Scientist: The target is PBS lyase HEAT domain protein repeat-containing protein, from Methanobacterium.

Target sequence: MEMDEKDVAGLIENLNDPDWDVRNYIADILVKIGEPAINPLIKALKNDDLDIRMEAARVLGRIGNKKALTPLIGALKDEDVNFRKQAASAINKIIDKGTVPK

Starting minibinder: SDELREEAEELIEEIIEALREIAEEDDEESLEAALSIVKRLIKSLEAVDVDDEEIEEKIEELKEIAEFLKEKLEELKQ

All the structures and binding outcomes we discuss come from a model, and none is a measurement.

In the first step, what happens when the binder gets asparagine in place of Arg5, lysine in place of Glu14, phenylalanine in place of Glu21 and aspartate in place of Glu29?

Colleague: It badly underperforms in silico, so the starting design remains our template, the best design so far. The model cannot place the variant reliably. Phenylalanine cannot reproduce Glu21's salt bridge to the target's Lys77, which may matter, but the substitutions cannot be judged separately.

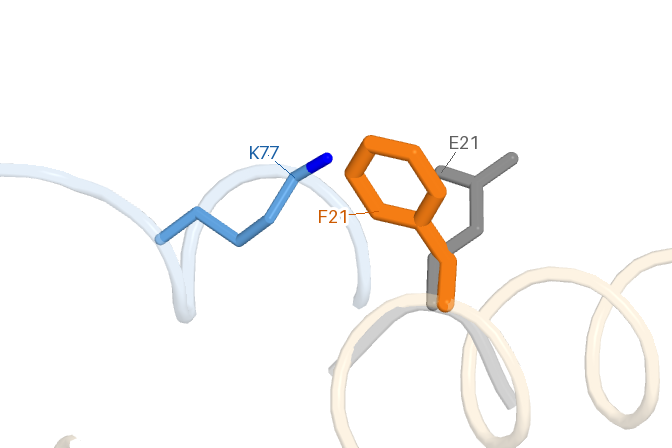
Phenylalanine in place of Glu21 near target Lys77, overlaid on the earlier pose, with the old side chain gray, the new orange and target residues blue. The close-ups each come from a single predicted structure, whose polar contacts are dashed; a bond that most other predictions lack is treated as absent in the text.

Scientist: What about leucine in place of Ala33, in helix 2?

Colleague: That is predicted to bind far better and becomes the template. Alanine only grazes the target's Leu76 and Ala88, whereas leucine rests against both and against Arg84. The larger hydrophobic side chain probably fills spare room. The binder's Ser44 also gains a hydrogen bond to the backbone of target Ile95.

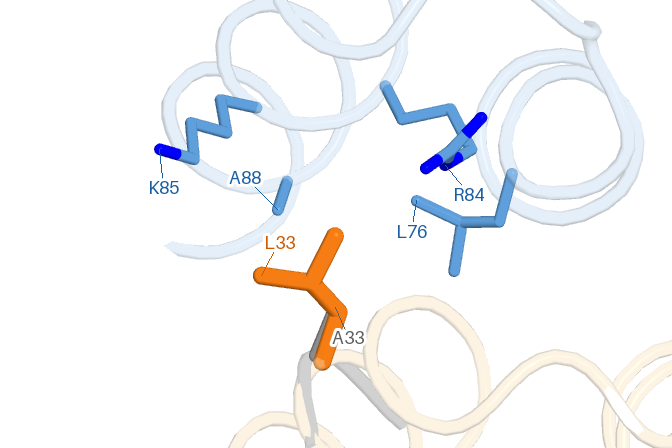
Leucine in place of Ala33, with target Leu76, Arg84, Lys85 and Ala88.

Scientist: And proline in place of Ile12, serine in place of Leu19, valine in place of Ile37 and glycine in place of Ser44?

Colleague: The variant is predicted to bind far worse, and its position is uncertain. In the template, Leu19 lies against the target's Ile73, and Ile37 against its Ala88 and Ile91. Smaller residues may cover these poorly, while proline and glycine tend to destabilize helices.

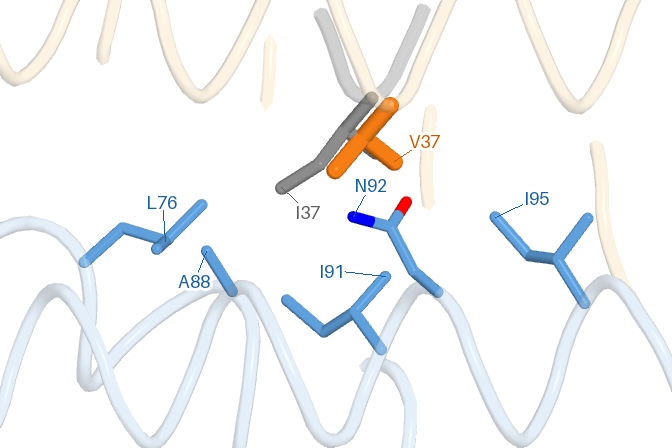
Valine in place of Ile37, with target Leu76, Ala88 and Ile91.

Scientist: How does phenylalanine in place of Val48 fare?

Colleague: It underperforms in silico by a wide margin. The ring, late in helix 2, meets the target's Val100 and Lys102, which valine only brushes. Yet binder Leu19, Glu25 and Ser30 lose contacts with target Ile73, Lys77 and Leu76, respectively. The bulk may shift the binder at the expense of distant contacts.

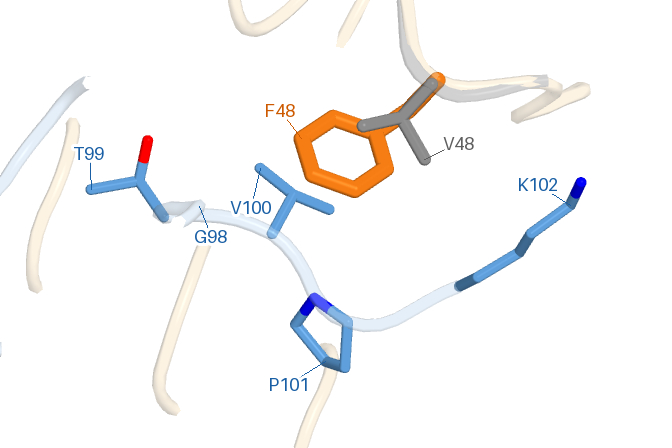
Phenylalanine in place of Val48, with target Val100, Pro101 and Lys102.

Scientist: Suppose we have tryptophan in place of Leu19, aspartate in place of Glu29, glutamine in place of Leu33 and isoleucine in place of Ser44.

Colleague: Predicted binding is much worse, with no dependable placement. Glutamine puts a polar group where Leu33 meets the target's Leu76 and Ala88, and isoleucine lacks Ser44's hydrogen-bonding hydroxyl. Either could contribute, as could tryptophan's bulk.

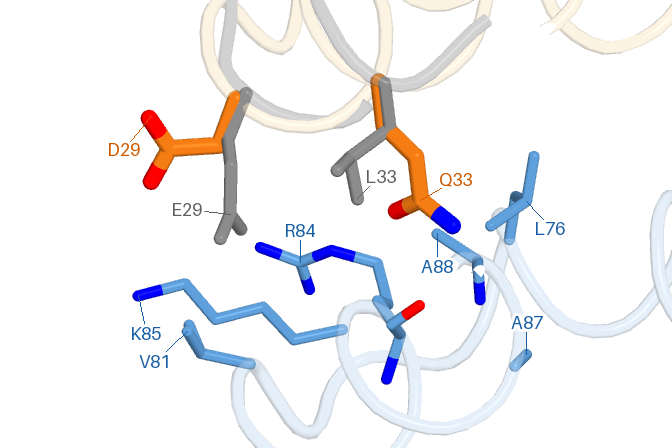
Glutamine in place of Leu33 and aspartate in place of Glu29, overlaid on the earlier pose, with target Leu76, Arg84 and Ala88.

Scientist: What of leucine in place of Ile37 with lysine in place of Arg40?

Colleague: The pair heavily underperforms in silico, and the model settles on no arrangement. The template's Arg40 lies along the target's Asn92 and forms a salt bridge with its Asp96. Lysine keeps the charge and leucine the hydrophobicity, so shape may matter at one or both of these helix 2 positions.

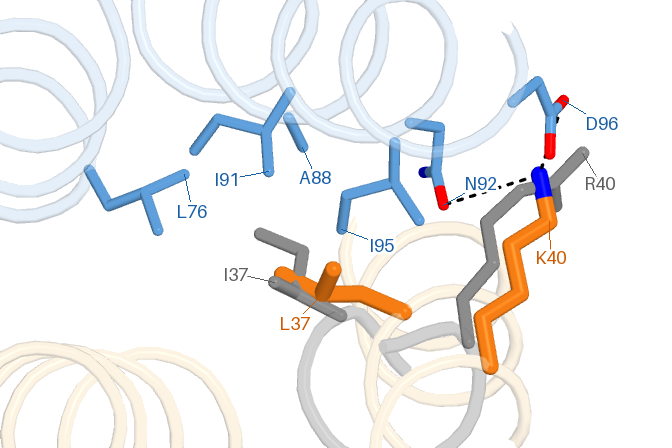
Leucine in place of Ile37 and lysine in place of Arg40, with target Ile91, Asn92 and Asp96.

Scientist: And aspartate in place of Glu29 alone?

Colleague: Predicted binding is essentially unchanged, and the template stays. Glutamate, early in helix 2, pairs with the target's Arg84 and Lys85, while the shorter aspartate reaches only Arg84. The Lys85 bridge seems dispensable, and this substitution alone is unlikely to explain the earlier losses.

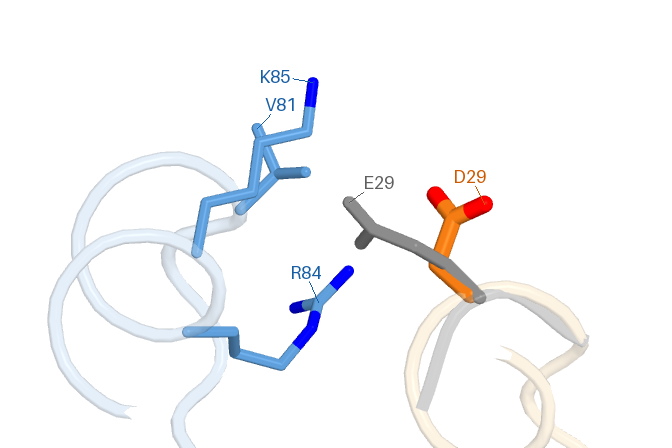
Aspartate in place of Glu29, with target Val81, Arg84 and Lys85.

Scientist: How about glutamine in place of Glu29 and alanine in place of Leu45?

Colleague: That comes out level in silico, so neither is kept. Glutamine trades the salt bridges for a hydrogen bond to the target's Arg84 and contact with its Val81 and Lys85. Alanine gives up Leu45's faint touch on target Thr99 and Val100. Position 29 apparently need not be charged.

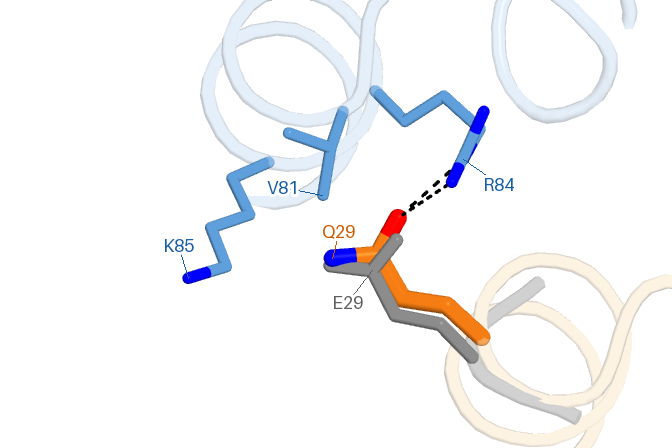
Glutamine in place of Glu29, with target Val81, Arg84 and Lys85.

Scientist: What comes of valine in place of Ile22 and leucine in place of Glu25?

Colleague: This step outperforms the template in silico, and both substitutions carry forward. Valine, in helix 1, keeps contact with the target's Leu76 but lets go of its Lys77. Leucine, in the following loop, lies against that lysine as glutamate did. It may suit the lysine's hydrocarbon stem better, though neither substitution is isolated.

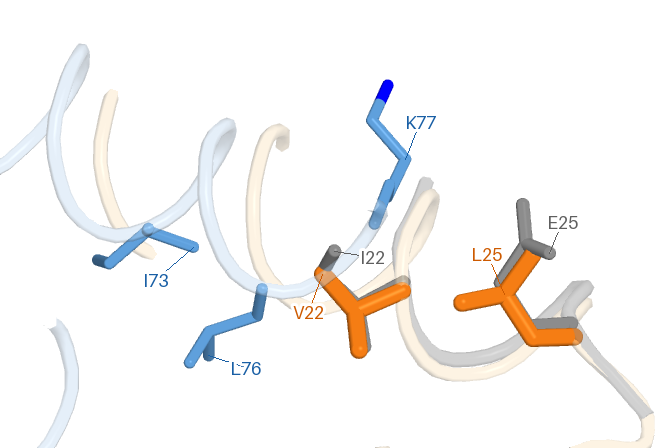
Valine in place of Ile22 and leucine in place of Glu25, with target Ile73, Leu76 and Lys77.

Scientist: And proline in place of Glu17 with histidine in place of Ser44?

Colleague: The design is predicted to bind worse. Histidine leans on the target's Ile95 but loses serine's hydrogen bond to its backbone. Position 17 makes no lasting target contact either way, though proline could distort helix 1, where Ala8 loses touch with target Val100.

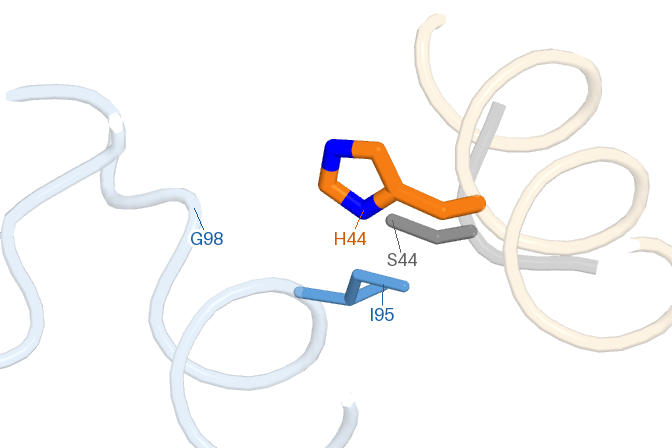
Histidine in place of Ser44, with target Ile95 and Gly98.

Scientist: Take isoleucine in place of Glu14, methionine in place of Arg40, aspartate in place of Ser44 and threonine in place of Ile55.

Colleague: Together they underperform severely in silico, leaving the binder's position unresolved. Methionine cannot form Arg40's salt bridge with the target's Asp96, and aspartate cannot ordinarily donate a hydrogen bond as Ser44 can. Those look likelier causes than changing Glu14 or Ile55, which hardly reach the target.

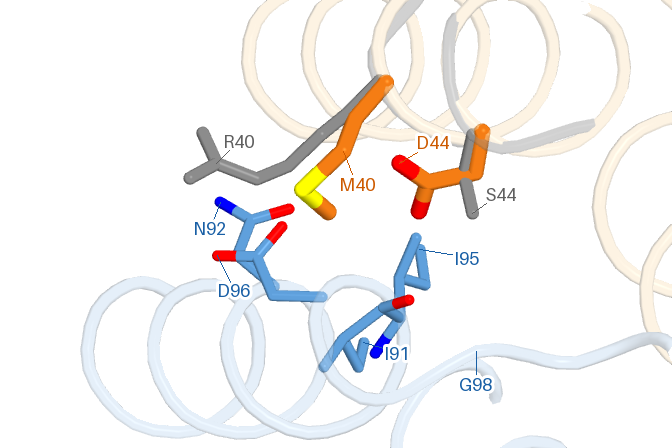
Methionine in place of Arg40 and aspartate in place of Ser44, overlaid on the earlier pose, with target Asn92, Ile95 and Asp96.

Scientist: What about lysine in place of Ala18, valine in place of Ser36, leucine in place of Ile37 and leucine in place of Ile55?

Colleague: That set is predicted to bind far worse. Lys18 extends alanine's contact with the target's Ile73 to Thr70 and Gly74, but brings positive charge near its Lys77. Leu37 still meets target Ala88 and Ile91, while Val36 and Leu55 make no stable target contact. The contacts don't single out a cause.

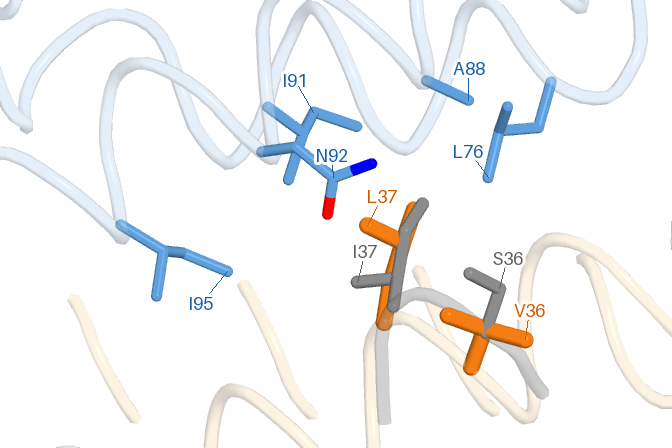
Leucine in place of Ile37 and valine in place of Ser36, with target Ala88, Ile91 and Asn92.

Scientist: And isoleucine in place of Leu11, glutamine in place of Leu33, isoleucine in place of Arg40 and phenylalanine in place of Leu41?

Colleague: Predicted binding is again much worse, with no trustworthy complex. The variant gives up both hydrophobic Leu33 and charged Arg40, and adds a ring where Leu41 meets the target's Ile95. Any of these could upset the seating of helix 2.

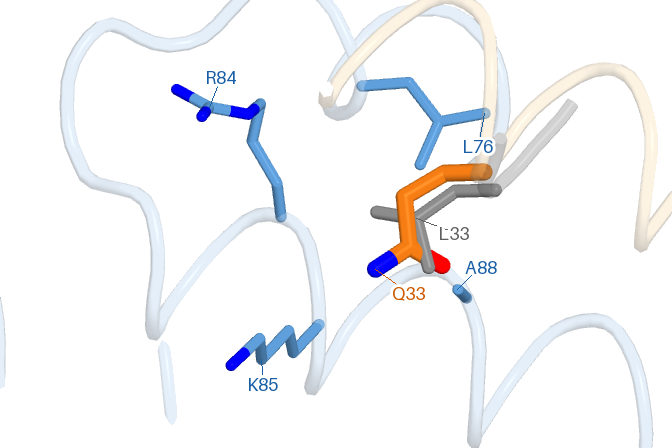
Glutamine in place of Leu33, with target Leu76, Arg84 and Ala88.

Scientist: How does tyrosine in place of Glu21 do with asparagine in place of Ser36?

Colleague: It underperforms greatly in silico. Tyrosine rests against the target's Lys77 without glutamate's salt bridge, and binder Leu25 loses that lysine too. Asn36 gains a hydrogen bond to target Asn92, yet the pair still falls short. I suspect the lost charge pairing, though it isn't isolated.

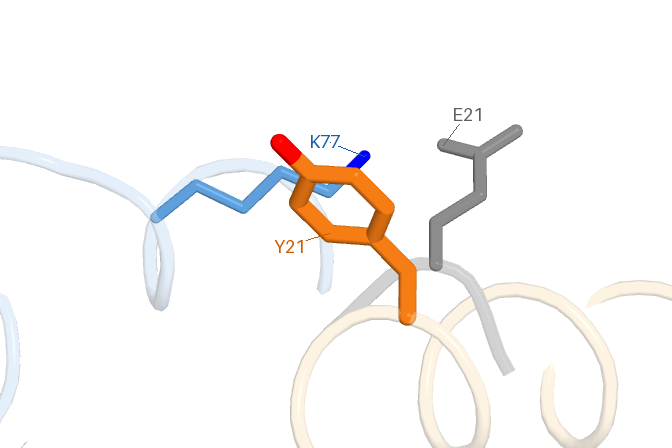
Tyrosine in place of Glu21, with target Lys77.

Scientist: What if we have lysine in place of Ala18, alanine in place of Ser30, isoleucine in place of Leu41 and glutamate in place of Val48?

Colleague: Predicted binding holds about steady, and the template stands. Ala30 loses serine's hydrogen bonds to the target's Arg84 and Leu76 backbone, while Glu48 gains bonds to the backbone of target Thr99 and Val100. Ile41 keeps the contact with target Ile95. Gains and losses may cancel. Lys18 again sits near target Lys77, so that repulsion is not necessarily costly.

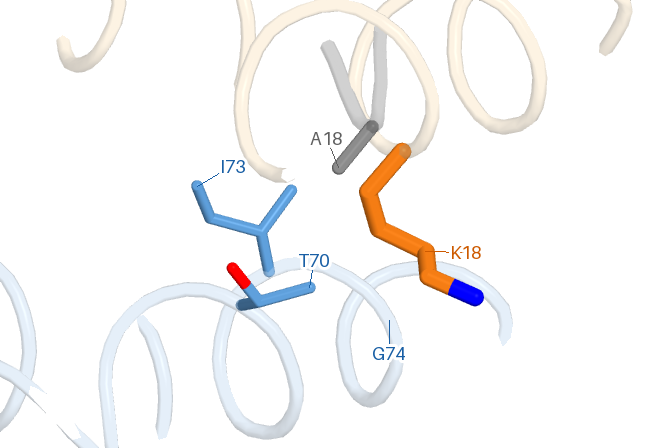
Lysine in place of Ala18, with target Thr70, Ile73 and Gly74.

Scientist: And glutamine in place of Ser36 with tryptophan in place of Ser44?

Colleague: This one is predicted to bind much worse. Gln36 finds no regular partner. Tryptophan reaches the target's Lys66 and Thr99 and bonds to its Gly98 backbone, but the bond to Ile95 goes, as does binder Ala8's contact with target Val100. The ring may be too large for this spot.

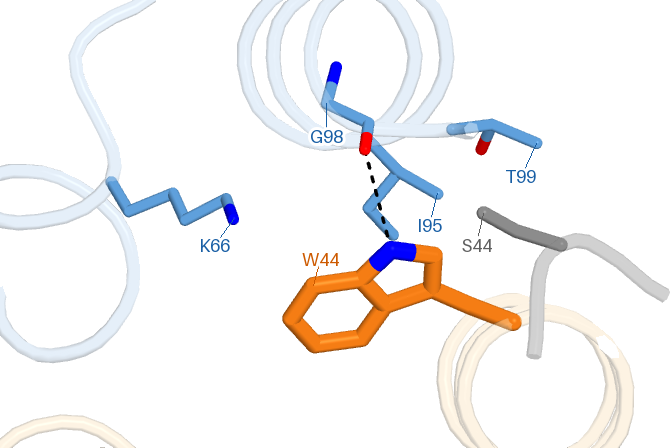
Tryptophan in place of Ser44, with target Lys66, Ile95, Gly98 and Thr99.

Scientist: What happens with glutamine in place of Leu11, aspartate in place of Glu29, lysine in place of Ser30 and alanine in place of Val48?

Colleague: The combination outperforms the template in silico and replaces it. Gln11 keeps leucine's contact with the target's Lys66 and adds a hydrogen bond to its backbone. Lys30 trades serine's hydrogen bonds for one to the backbone of target Lys77 and a salt bridge with Glu79, despite the like charge of Arg84 nearby. Asp29 still pairs with that arginine, though binder Asp27 no longer does. Ala48 only skims target Val100, which binder Val50 now meets. The new polar contacts plausibly help, but the credit belongs to the set.

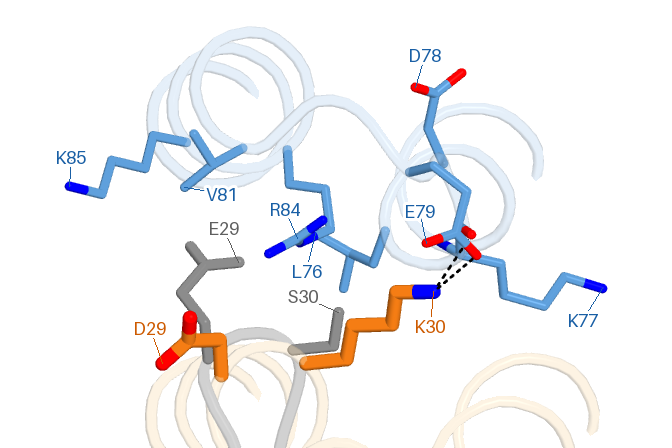
Lysine in place of Ser30 and aspartate in place of Glu29, with target Lys77, Glu79 and Arg84.

Scientist: And alanine in place of Arg5, leucine in place of Glu14, aspartate in place of Ile37 and asparagine in place of Ser44?

Colleague: The variant falls far behind, underperforming in silico with no reliable placement. Ile37 sits against the target's Leu76, Ala88 and Ile91, and burying a charge there would probably be costly. The other substitutions may add to the loss.

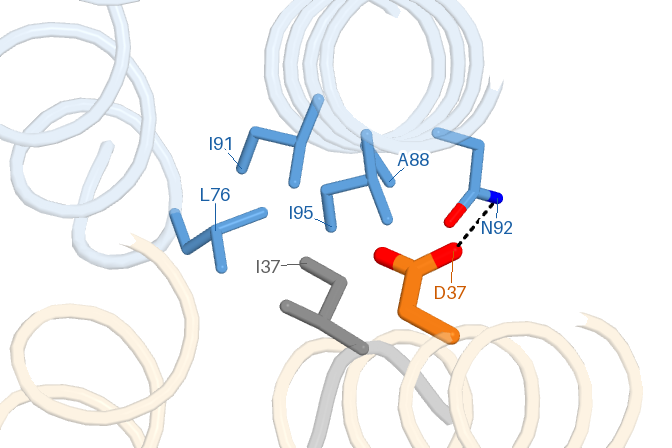
Aspartate in place of Ile37, with target Leu76, Ala88 and Ile91.

Scientist: What about valine in place of Leu4 and lysine in place of Arg5?

Colleague: There is no real change in predicted binding, so the template stays. Valine keeps leucine's contact with the target's Pro101, while lysine loses arginine's. The start of helix 1 seems tolerant.

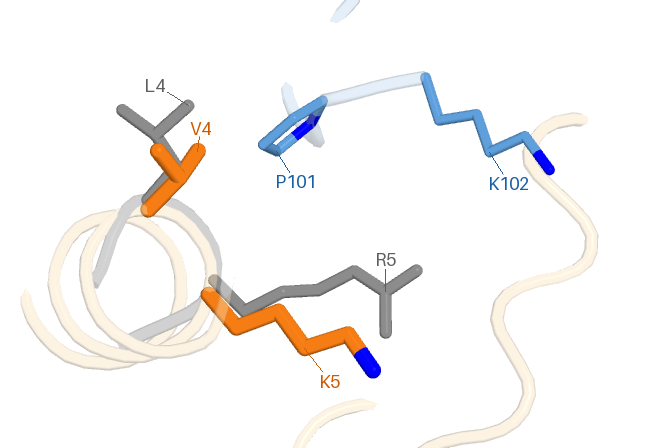
Valine in place of Leu4 and lysine in place of Arg5, with target Pro101 and Lys102.

Scientist: Which design is best overall?

Colleague: The one carrying Gln11, Val22, Leu25, Asp29, Lys30, Leu33 and Ala48. It is predicted to bind far better than the start, with a confidently modelled interface.

Final sequence: SDELREEAEEQIEEIIEALREVAELDDEDKLELALSIVKRLIKSLEAADVDDEEIEEKIEELKEIAEFLKEKLEELKQ

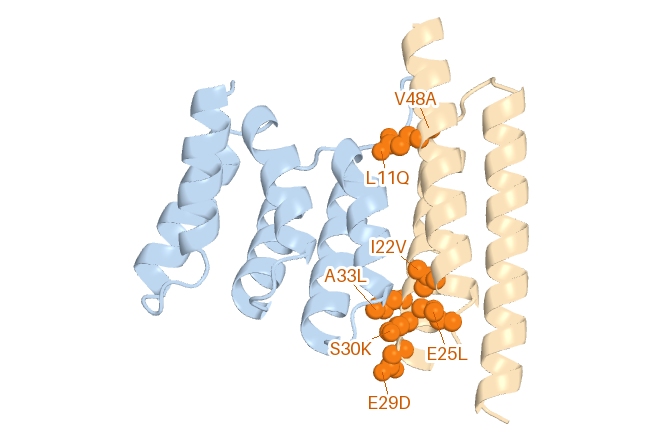
The final complex, with the target pale blue, the binder pale orange and side chains that differ from the start as orange spheres.

Scientist: So what does this target want from a binder?

Colleague: The predictions favor a hydrophobic center. Leucine at binder position 33, against the target's Leu76 and Arg84, is the clearest single gain. Beside it, Ile37 covers target Ala88 and Ile91, Leu41 meets target Ile95, and Ile15 and Leu19 cover target Ile73.

Around that center they favor matched polar partners: binder Glu21 for target Lys77, Arg40 for target Asp96, and a small Ser44 bonding to the target's Ile95 backbone. Gln11, Leu25 and Lys30 belong to favorable combinations, while position 29 accepts glutamate, aspartate or glutamine.

They argue against phenylalanine at 48 and, less certainly because those substitutions come in groups, against polar residues at 33 or 37, aromatics at 21, bulk at 44, replacing Arg40 and putting proline in helix 1.